Engineer: A helix-borne isoleucine stands out at this site on the putative myelin P2 protein of Stichopus japonicus.

The target sequence is: MAVNQYVGSWTHEKSEGLDEFLKAMGVGSIKRKMATTVNPSFRVELDGNKIVIHQKLLMKAKRTVFEFDVERTDQNPLDGKDVQVTETMDGEHWNTKCSNGVTMARSIVDGKLIVKQTFEGVTFQRTFVKAK

The starting nanobody is: QVQLQESGGGLVQAGGSLRLSCAASGNMRNSGMLGWYRQAPGKEREFVAGIALKQKIQYADSVKGRFTISRDNAKNTVYLQMNSLKPEDTAVYYCAVSWMNKYPAWKMNVYWGQGTQVTVSS

Computed backbone of the complex, before any changes:
């Protein structure tokens, strides 16, 4: 299954274009400066037909459970507002569509997880390496 | 409720030093990042220095080598040592803390202190 390559613990390596992305999202300069100094980590697990993501940010943990192609309600961490989210697997690419206009594309390149997020034509990228 | 109290501001001649303190109280003992910002009259509030529990210290380019941020976790206090002060460092200095809400609210928050005036005379 294509999702198996994403299973495991992932630690942040680098971010590119985050400030520009947050600016396009309308985030003020002060919150952008704080957001660029923190880096998420996460772990992906399978539970039957469900995907479980354990995410850490600013010492707080979040657990998300979803099925591919099934819309869920989640929150935008920048303003705390609800957003409708659908995850899909298109070949080897794990894509995310959000009701607020954000899209995300995940892929594995040379053993690293590349996460691209796009809003109104502005894309930023994070690179993660697999933890032991 | 979270409260931040800055102290240590004042009037100093160019070339002088000041040490700012920011004491956090309330539920912010596990905050993810503490930082200093400043705002001069008619300008936007700008980042000065920040320190995270498990991340490196960051400085604005304009203060590197002159300012030092440190944290006393036991006192839940952040310090900003400001050396070689210049008139352009004149501003209200604000302490800020950021954290995530506990799930399911999952929101990044920022709280600001009231600010402390730093005035550097030429």
């Amino acid at each position: 299954m294509a999702v198996n390559q994403y299973v495991g613990s992932w630690t942040h390596e680098k971010s590119e274009g985050l400030d520009e992305f947050l600016k396009a999202m309308g985030v003020g300069s002060i919150k952008r400066k704080m957001a660029t100094t923190v880096n998420p980590s996460f772990r992906v697990e399978l539970d039957g037909n469900k995907i479980v993501i354990h995410q850490k940010l600013l010492m707080k943990a979040k657990r998300t459970v979803f099925e591919f192609d099934v819309e869920r309600t989640d929150q935008n961490p920048l303003d705390g507002k609800d957003v409708q989210v659908t995850e899909t697997m298109d070949g080897e690419h794990w894509n995310t569509k959000c009701s607020n206009g954000v899209t995300m594309a995940r892929s594995i390149v040379d053993g690293k997880l590349i996460v691209k997020q796009t809003f109104e034509g502005v894309t930023f990228q994070r690179t993660f390496v697999k933890a032991k | 409720q979270v409260q931040l109290q800055e102290s240590g501001g004042g009037l100093v001649q160019a070339g002088g030093s000041l040490r700012l303190s920011c004491a956090a109280s309330g539920n912010m003992r596990n905050s993810g990042m503490l930082g200093w910002y400043r705002q001069a009259p008619g300008k936007e509030r700008e980042f000065v220095a920040g320190i995270a529990l498990k991340q490196k210290i960051q400085y604005a380019d304009s203060v590197k080598g002159r300012f030092t941020i440190s944290r006393d976790n036991a006192k839940n206090t952040v310090y900003l040592q400001m050396n070689s002060l210049k008139p352009e460092d004149t501003a209200v200095y604000y302490c800020a803390v950021s954290w995530m809400n506990k799930y399911p609210a999952w929101k990044m928050n920022v709280y600001w202190g009231q600010g402390t005036q730093v005035t550097v005379s030429s």

How do they meet?

Analyst: All structures and outcomes here are computed rather than measured. Numbering is sequential, not an antibody scheme. The binder's framework meets target Ile30, CDR1 and CDR2 reach target Thr37, and CDR3 spreads from target Met34 to the strands and loops.

Engineer: Each trial changes the best binder so far, the template. What comes of Leu53 to Met in CDR2 with Ser98 to Arg in CDR3?

Analyst: Predicted binding is reduced. Binder Leu53 rests on target Met59, and binder Ser98 on target Met34. Arginine may be too bulky beside that methionine, but the variant has no reliable placement to confirm this.

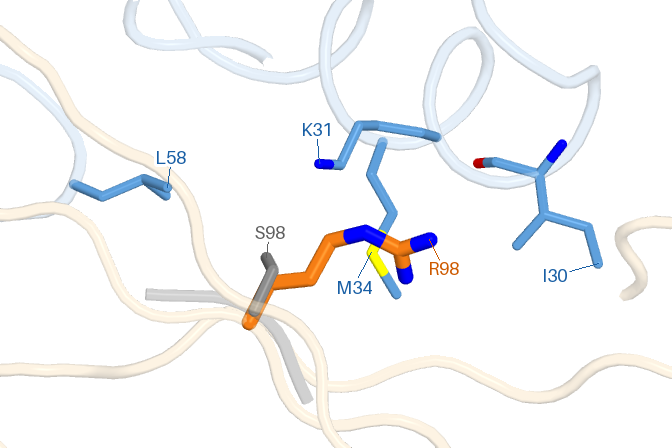
Ser98 to Arg near target Ile30, Lys31, Met34 and Leu58, with the old side chain gray, the new orange and target residues blue. These views use one predicted model apiece and draw its polar contacts as dashes; the text counts only contacts that most of the models share.

Engineer: And Asn101 to Lys with Tyr103 to His, both in CDR3?

Analyst: The pair is predicted to be harmful. Binder Asn101 grazes target Lys60, while binder Tyr103 lies against target Lys62. The new contacts are uncertain, though adding positive charge near two lysines could cause repulsion.

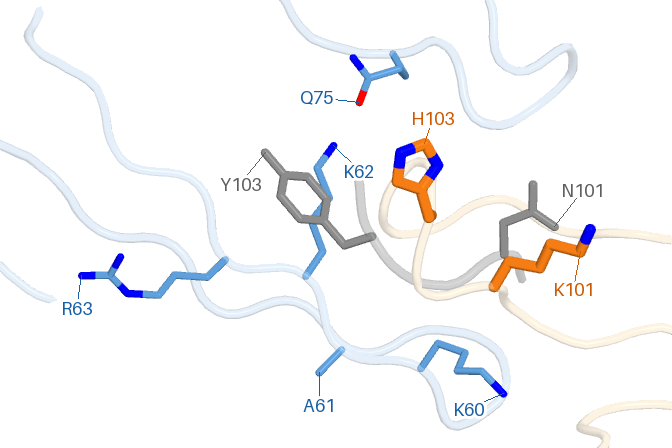
Asn101 to Lys and Tyr103 to His near target Lys60, Ala61 and Lys62.

Engineer: What about Met33 to Tyr in CDR1 with Val110 to Asp in CDR3?

Analyst: This is predicted to boost binding and becomes the template. Where binder Met33 meets target Thr37, tyrosine also covers target Lys33 and Met34. Binder position 110 moves from target Met34 to Ile30 and Lys31. A broad ring on the helix and an acid near lysine are both plausible gains. The pose shifts too: binder Tyr37 gains a hydrogen bond to target Ser29, while binder Met108 loses its backbone bond to target Pro77.

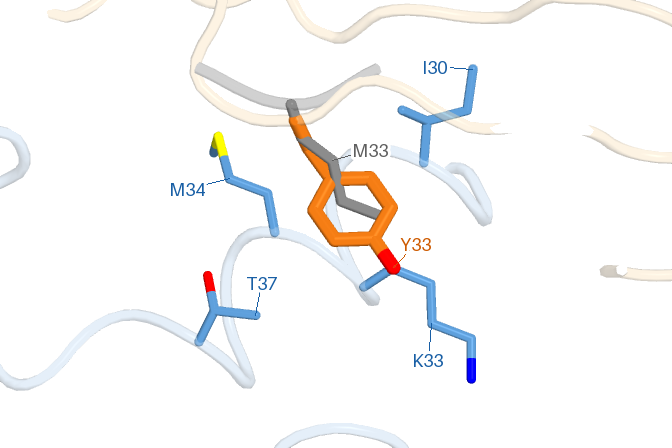
Met33 to Tyr beside target Ile30, Lys33, Met34 and Thr37.

Engineer: How does Gly32 to Lys in CDR1 fare with Lys107 to Thr in CDR3?

Analyst: It is far less likely to bind, by the model. Binder Gly32 just brushes target Met34, and binder Lys107 leans on target Asp79. Crowding at the glycine or loss of a charge pairing could be responsible, but no dependable structure emerges.

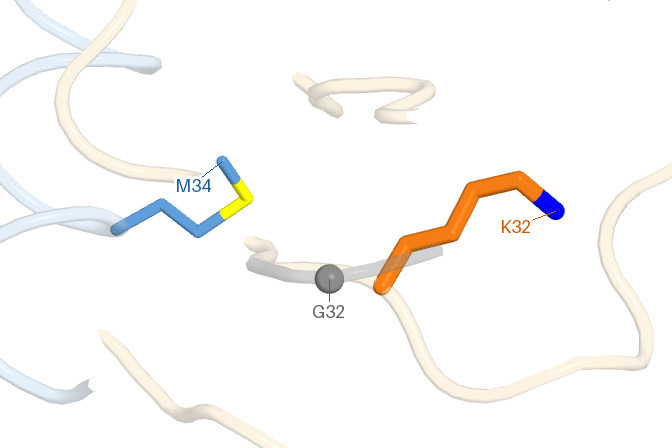
Gly32 to Lys near target Met34.

Engineer: Suppose Tyr33 goes to Arg, and Met108 to Phe in CDR3?

Analyst: The predicted effect is strongly negative. Binder Tyr33 covers the helix, while binder Met108 fits among target Lys31, Met34 and Leu58. With the new pose unresolved, I can only infer that arginine substitutes poorly for the ring, or that rigid phenylalanine fits badly.

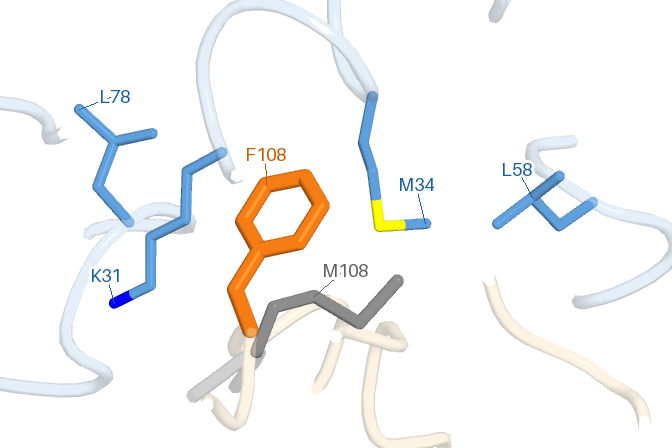
Met108 to Phe among target Lys31, Met34, Leu58 and Leu78.

Engineer: What follows from Lys56 to His in CDR2 with Asp110 to Gly?

Analyst: Predicted binding is greatly reduced. Binder Lys56 touches target Thr37, and binder Asp110 touches target Ile30 and Lys31. The variant cannot be placed with confidence. Glycine removes the acid and may loosen the loop, though the histidine could also contribute.

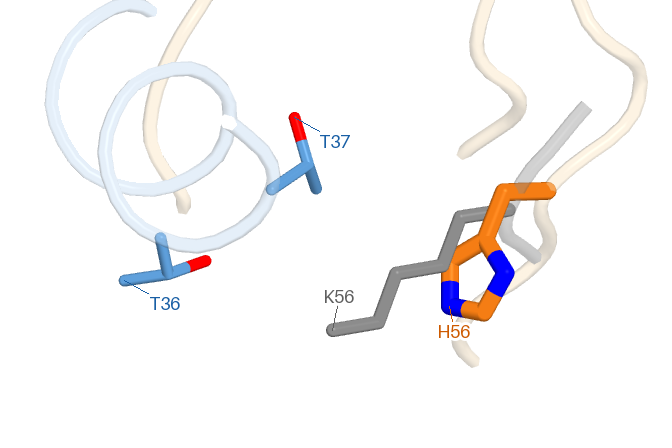
Lys56 to His near target Thr36 and Thr37.

Engineer: And Tyr33 to Arg paired with Tyr103 to Ile?

Analyst: That is predicted to be very harmful, and it yields no trustworthy pose. Binder Tyr103 only skims target Ala61 in this template, whereas binder Tyr33 has broad helix contact. Suspicion therefore falls on the arginine, although neither of its trials isolates it.

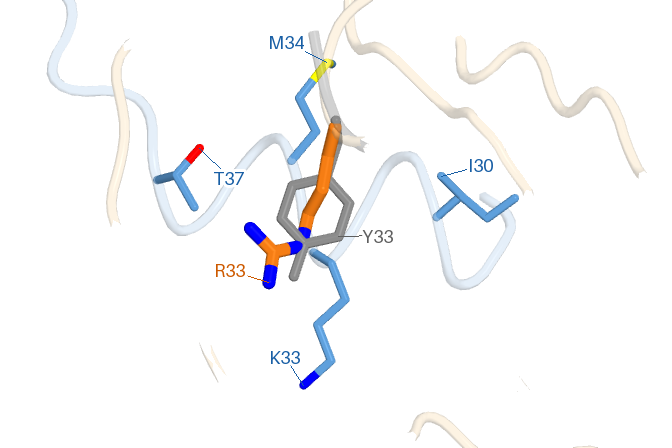
Tyr33 to Arg beside target Ile30, Lys33, Met34 and Thr37.

Engineer: What of Tyr33 to Val with Lys107 to Asn?

Analyst: These replacements are predicted to diminish binding sharply. Valine is probably too short to span target Lys33, Met34 and Thr37 as tyrosine does, and asparagine lacks lysine's charge beside target Asp79. Where either new side chain settles is unclear.

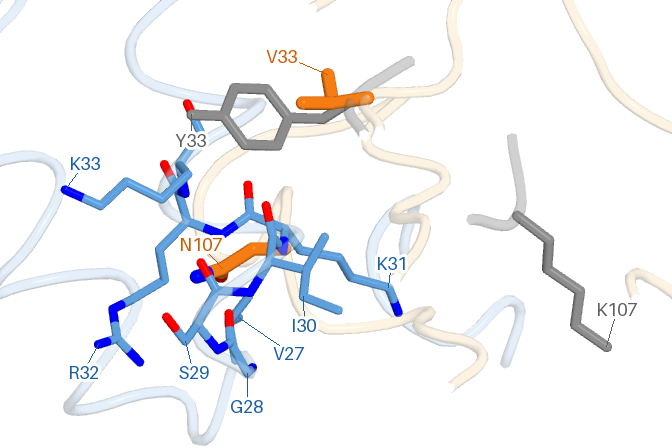
Tyr33 to Val and Lys107 to Asn, with target residues Val27 through Lys33.

Engineer: Within CDR2, how about Ala52 to Gly and Gln58 to Leu?

Analyst: By the model, this variant is much less likely to bind. Binder Ala52 sits against target Thr37, and binder Gln58 hydrogen-bonds to target Thr36. There is no firm new pose, but glycine gives up a methyl group and leucine's side chain cannot form that bond.

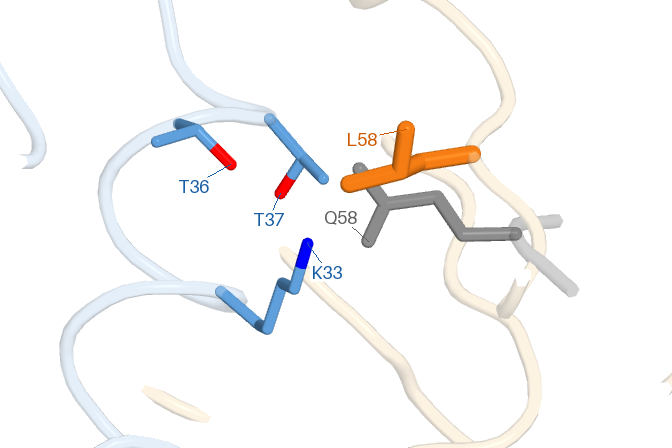
Gln58 to Leu near target Lys33, Thr36 and Thr37.

Engineer: What happens with Gly32 to Asn and Asp110 to Leu?

Analyst: The predicted effect is heavily negative, with the placement left in doubt. Asparagine adds bulk near target Met34, and leucine removes the acid beside target Ile30 and Lys31. Both trials that remove this acid fare badly, suggesting its charge matters, though each includes another replacement.

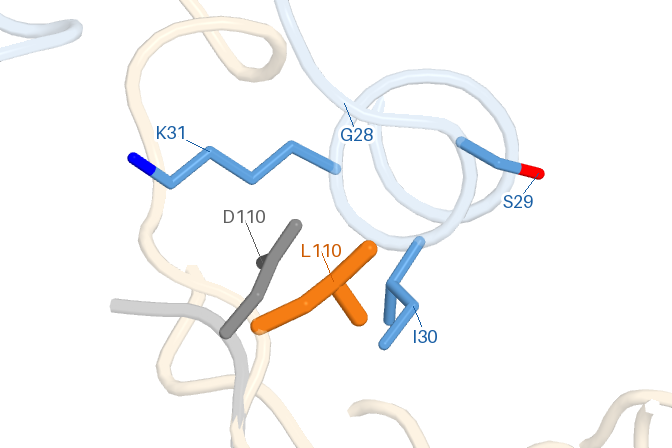
Asp110 to Leu near target Ser29, Ile30 and Lys31.

Engineer: And Leu53 to Ala, with Tyr111 to Asp in CDR3?

Analyst: Predicted binding is improved, so both enter the template. The binder's leucine contacts target Met59 and its tyrosine grazes target Ile30, yet neither successor holds a steady contact. Elsewhere, binder Tyr33 and Ser98 gain target Ile30, binder Met100 trades target Lys60 for Leu57, and binder Gln58 loses its hydrogen bond. These contacts do not clearly explain the gain.

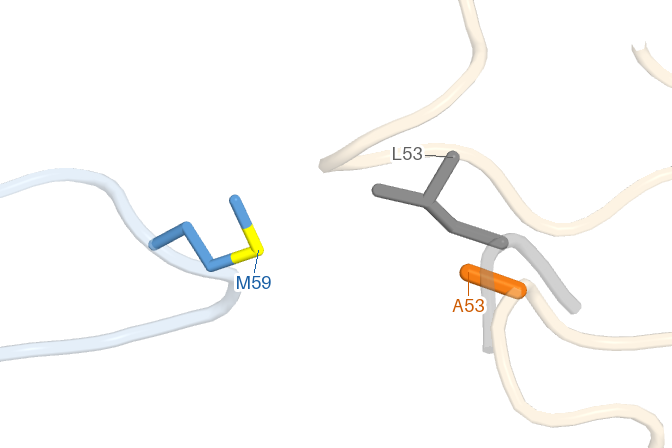
Leu53 to Ala near target Met59.

Engineer: How does Tyr103 to Ile do with Asp110 to Glu?

Analyst: The pair is predicted to be helpful and is carried forward. Binder position 103 loses steady contact with target Lys62, while binder Glu110 keeps target Ile30 and Lys31. The longer acid might reach the lysine's charge more easily, but the contacts leave the cause open.

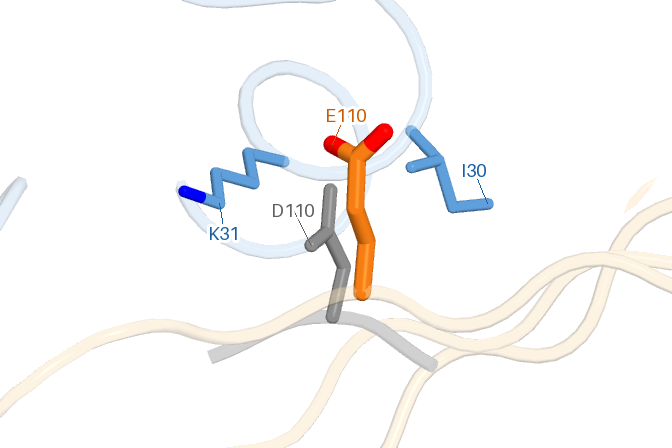
Asp110 to Glu beside target Ile30 and Lys31.

Engineer: What about Gly32 to His with Ser98 to Val?

Analyst: Predicted binding is essentially unchanged, and the template stays. Binder His32 reaches target Leu58, and binder Val98 adds target Lys31 to serine's contacts with Ile30 and Met34. Losses elsewhere, including binder Met100 on target Leu57, may offset these gains.

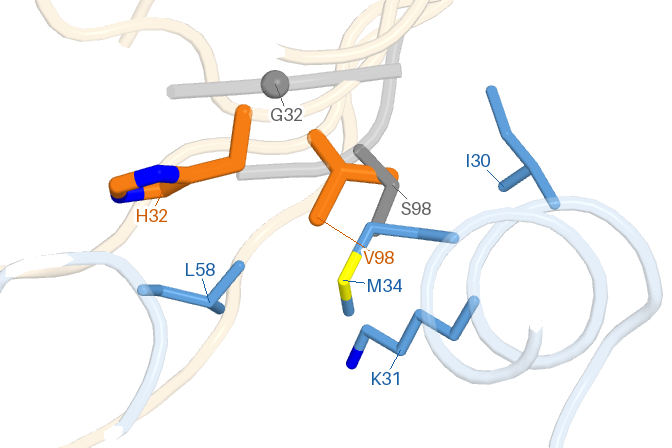
Gly32 to His and Ser98 to Val near target Ile30, Lys31, Met34 and Leu58.

Engineer: And Ser98 to Val with Met108 to Ile?

Analyst: The predicted effect is positive, making this the template. Binder Val98 again adds target Lys31. Binder Ile108 keeps methionine's backbone hydrogen bonds to target Lys31 and Pro77, the latter already restored in the template. It leaves target Leu78 and gains packing against Leu57, Leu58 and Pro77. The branched side chain seems to suit this hydrophobic cluster, although valine may share the credit.

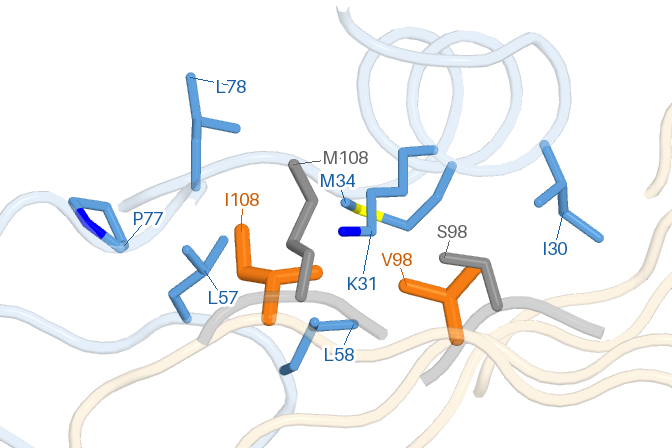
Ser98 to Val and Met108 to Ile among target Lys31, Met34, Leu57, Leu58 and Pro77.

Engineer: What comes of Asn30 to Asp in CDR1 with Asn109 to Phe in CDR3?

Analyst: They are predicted to diminish binding and are not kept. Before and after, binder position 30 scarcely reaches target Met59, and binder position 109 only brushes target Lys31. The contacts do not explain the loss.

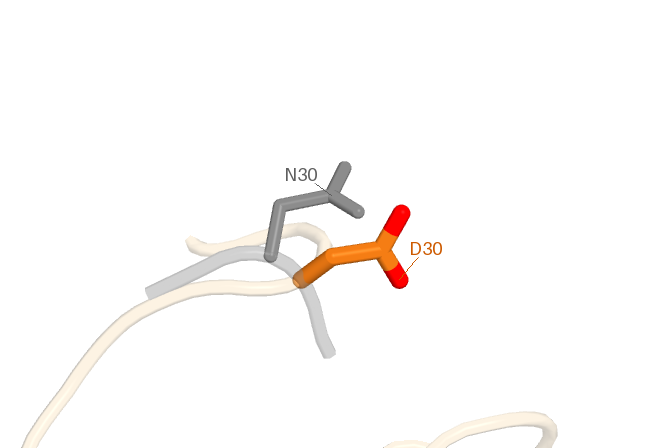
Asn30 to Asp, with no target residue close enough to draw.

Engineer: Which design is best overall?

Analyst: The one carrying Tyr33, Ala53, Val98, Ile103, Ile108, Glu110 and Asp111. By the model, it is far more likely to bind than the start, and its interface is confidently predicted.

Its sequence is: QVQLQESGGGLVQAGGSLRLSCAASGNMRNSGYLGWYRQAPGKEREFVAGIAAKQKIQYADSVKGRFTISRDNAKNTVYLQMNSLKPEDTAVYYCAVVWMNKIPAWKINEDWGQGTQVTVSS

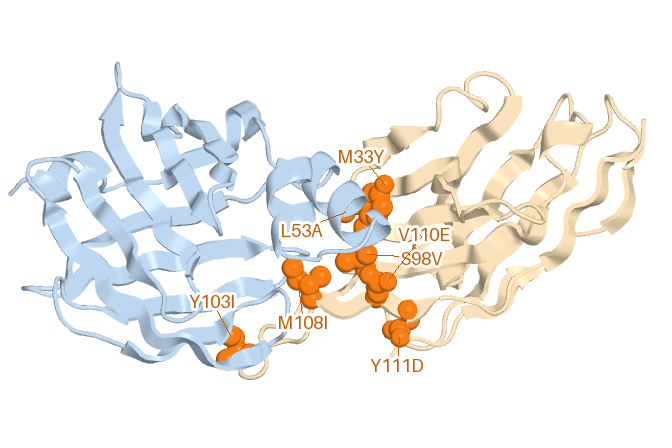
The final complex, with the target pale blue, the binder pale orange and side chains that differ from the start as orange spheres.

Engineer: So what does this target want from a binder?

Analyst: The predictions favor close packing around target Ile30 and Met34, supplied by an aromatic ring at binder position 33, branched hydrophobic side chains at 98 and 108, and framework Tyr37 and Trp112. Binder Met100 and Trp106 extend that packing onto the strands. Around this core, they favor an acid at binder position 110 beside target Lys31, lysine at 107 beside target Asp79, and a hydrogen-bonding glutamine at 58 for target Thr36 and Thr37.

They disfavor arginine or valine at binder position 33, arginine at 98, phenylalanine at 108, and removing the charges at 107 or 110. Each of these warnings is an inference from paired replacements.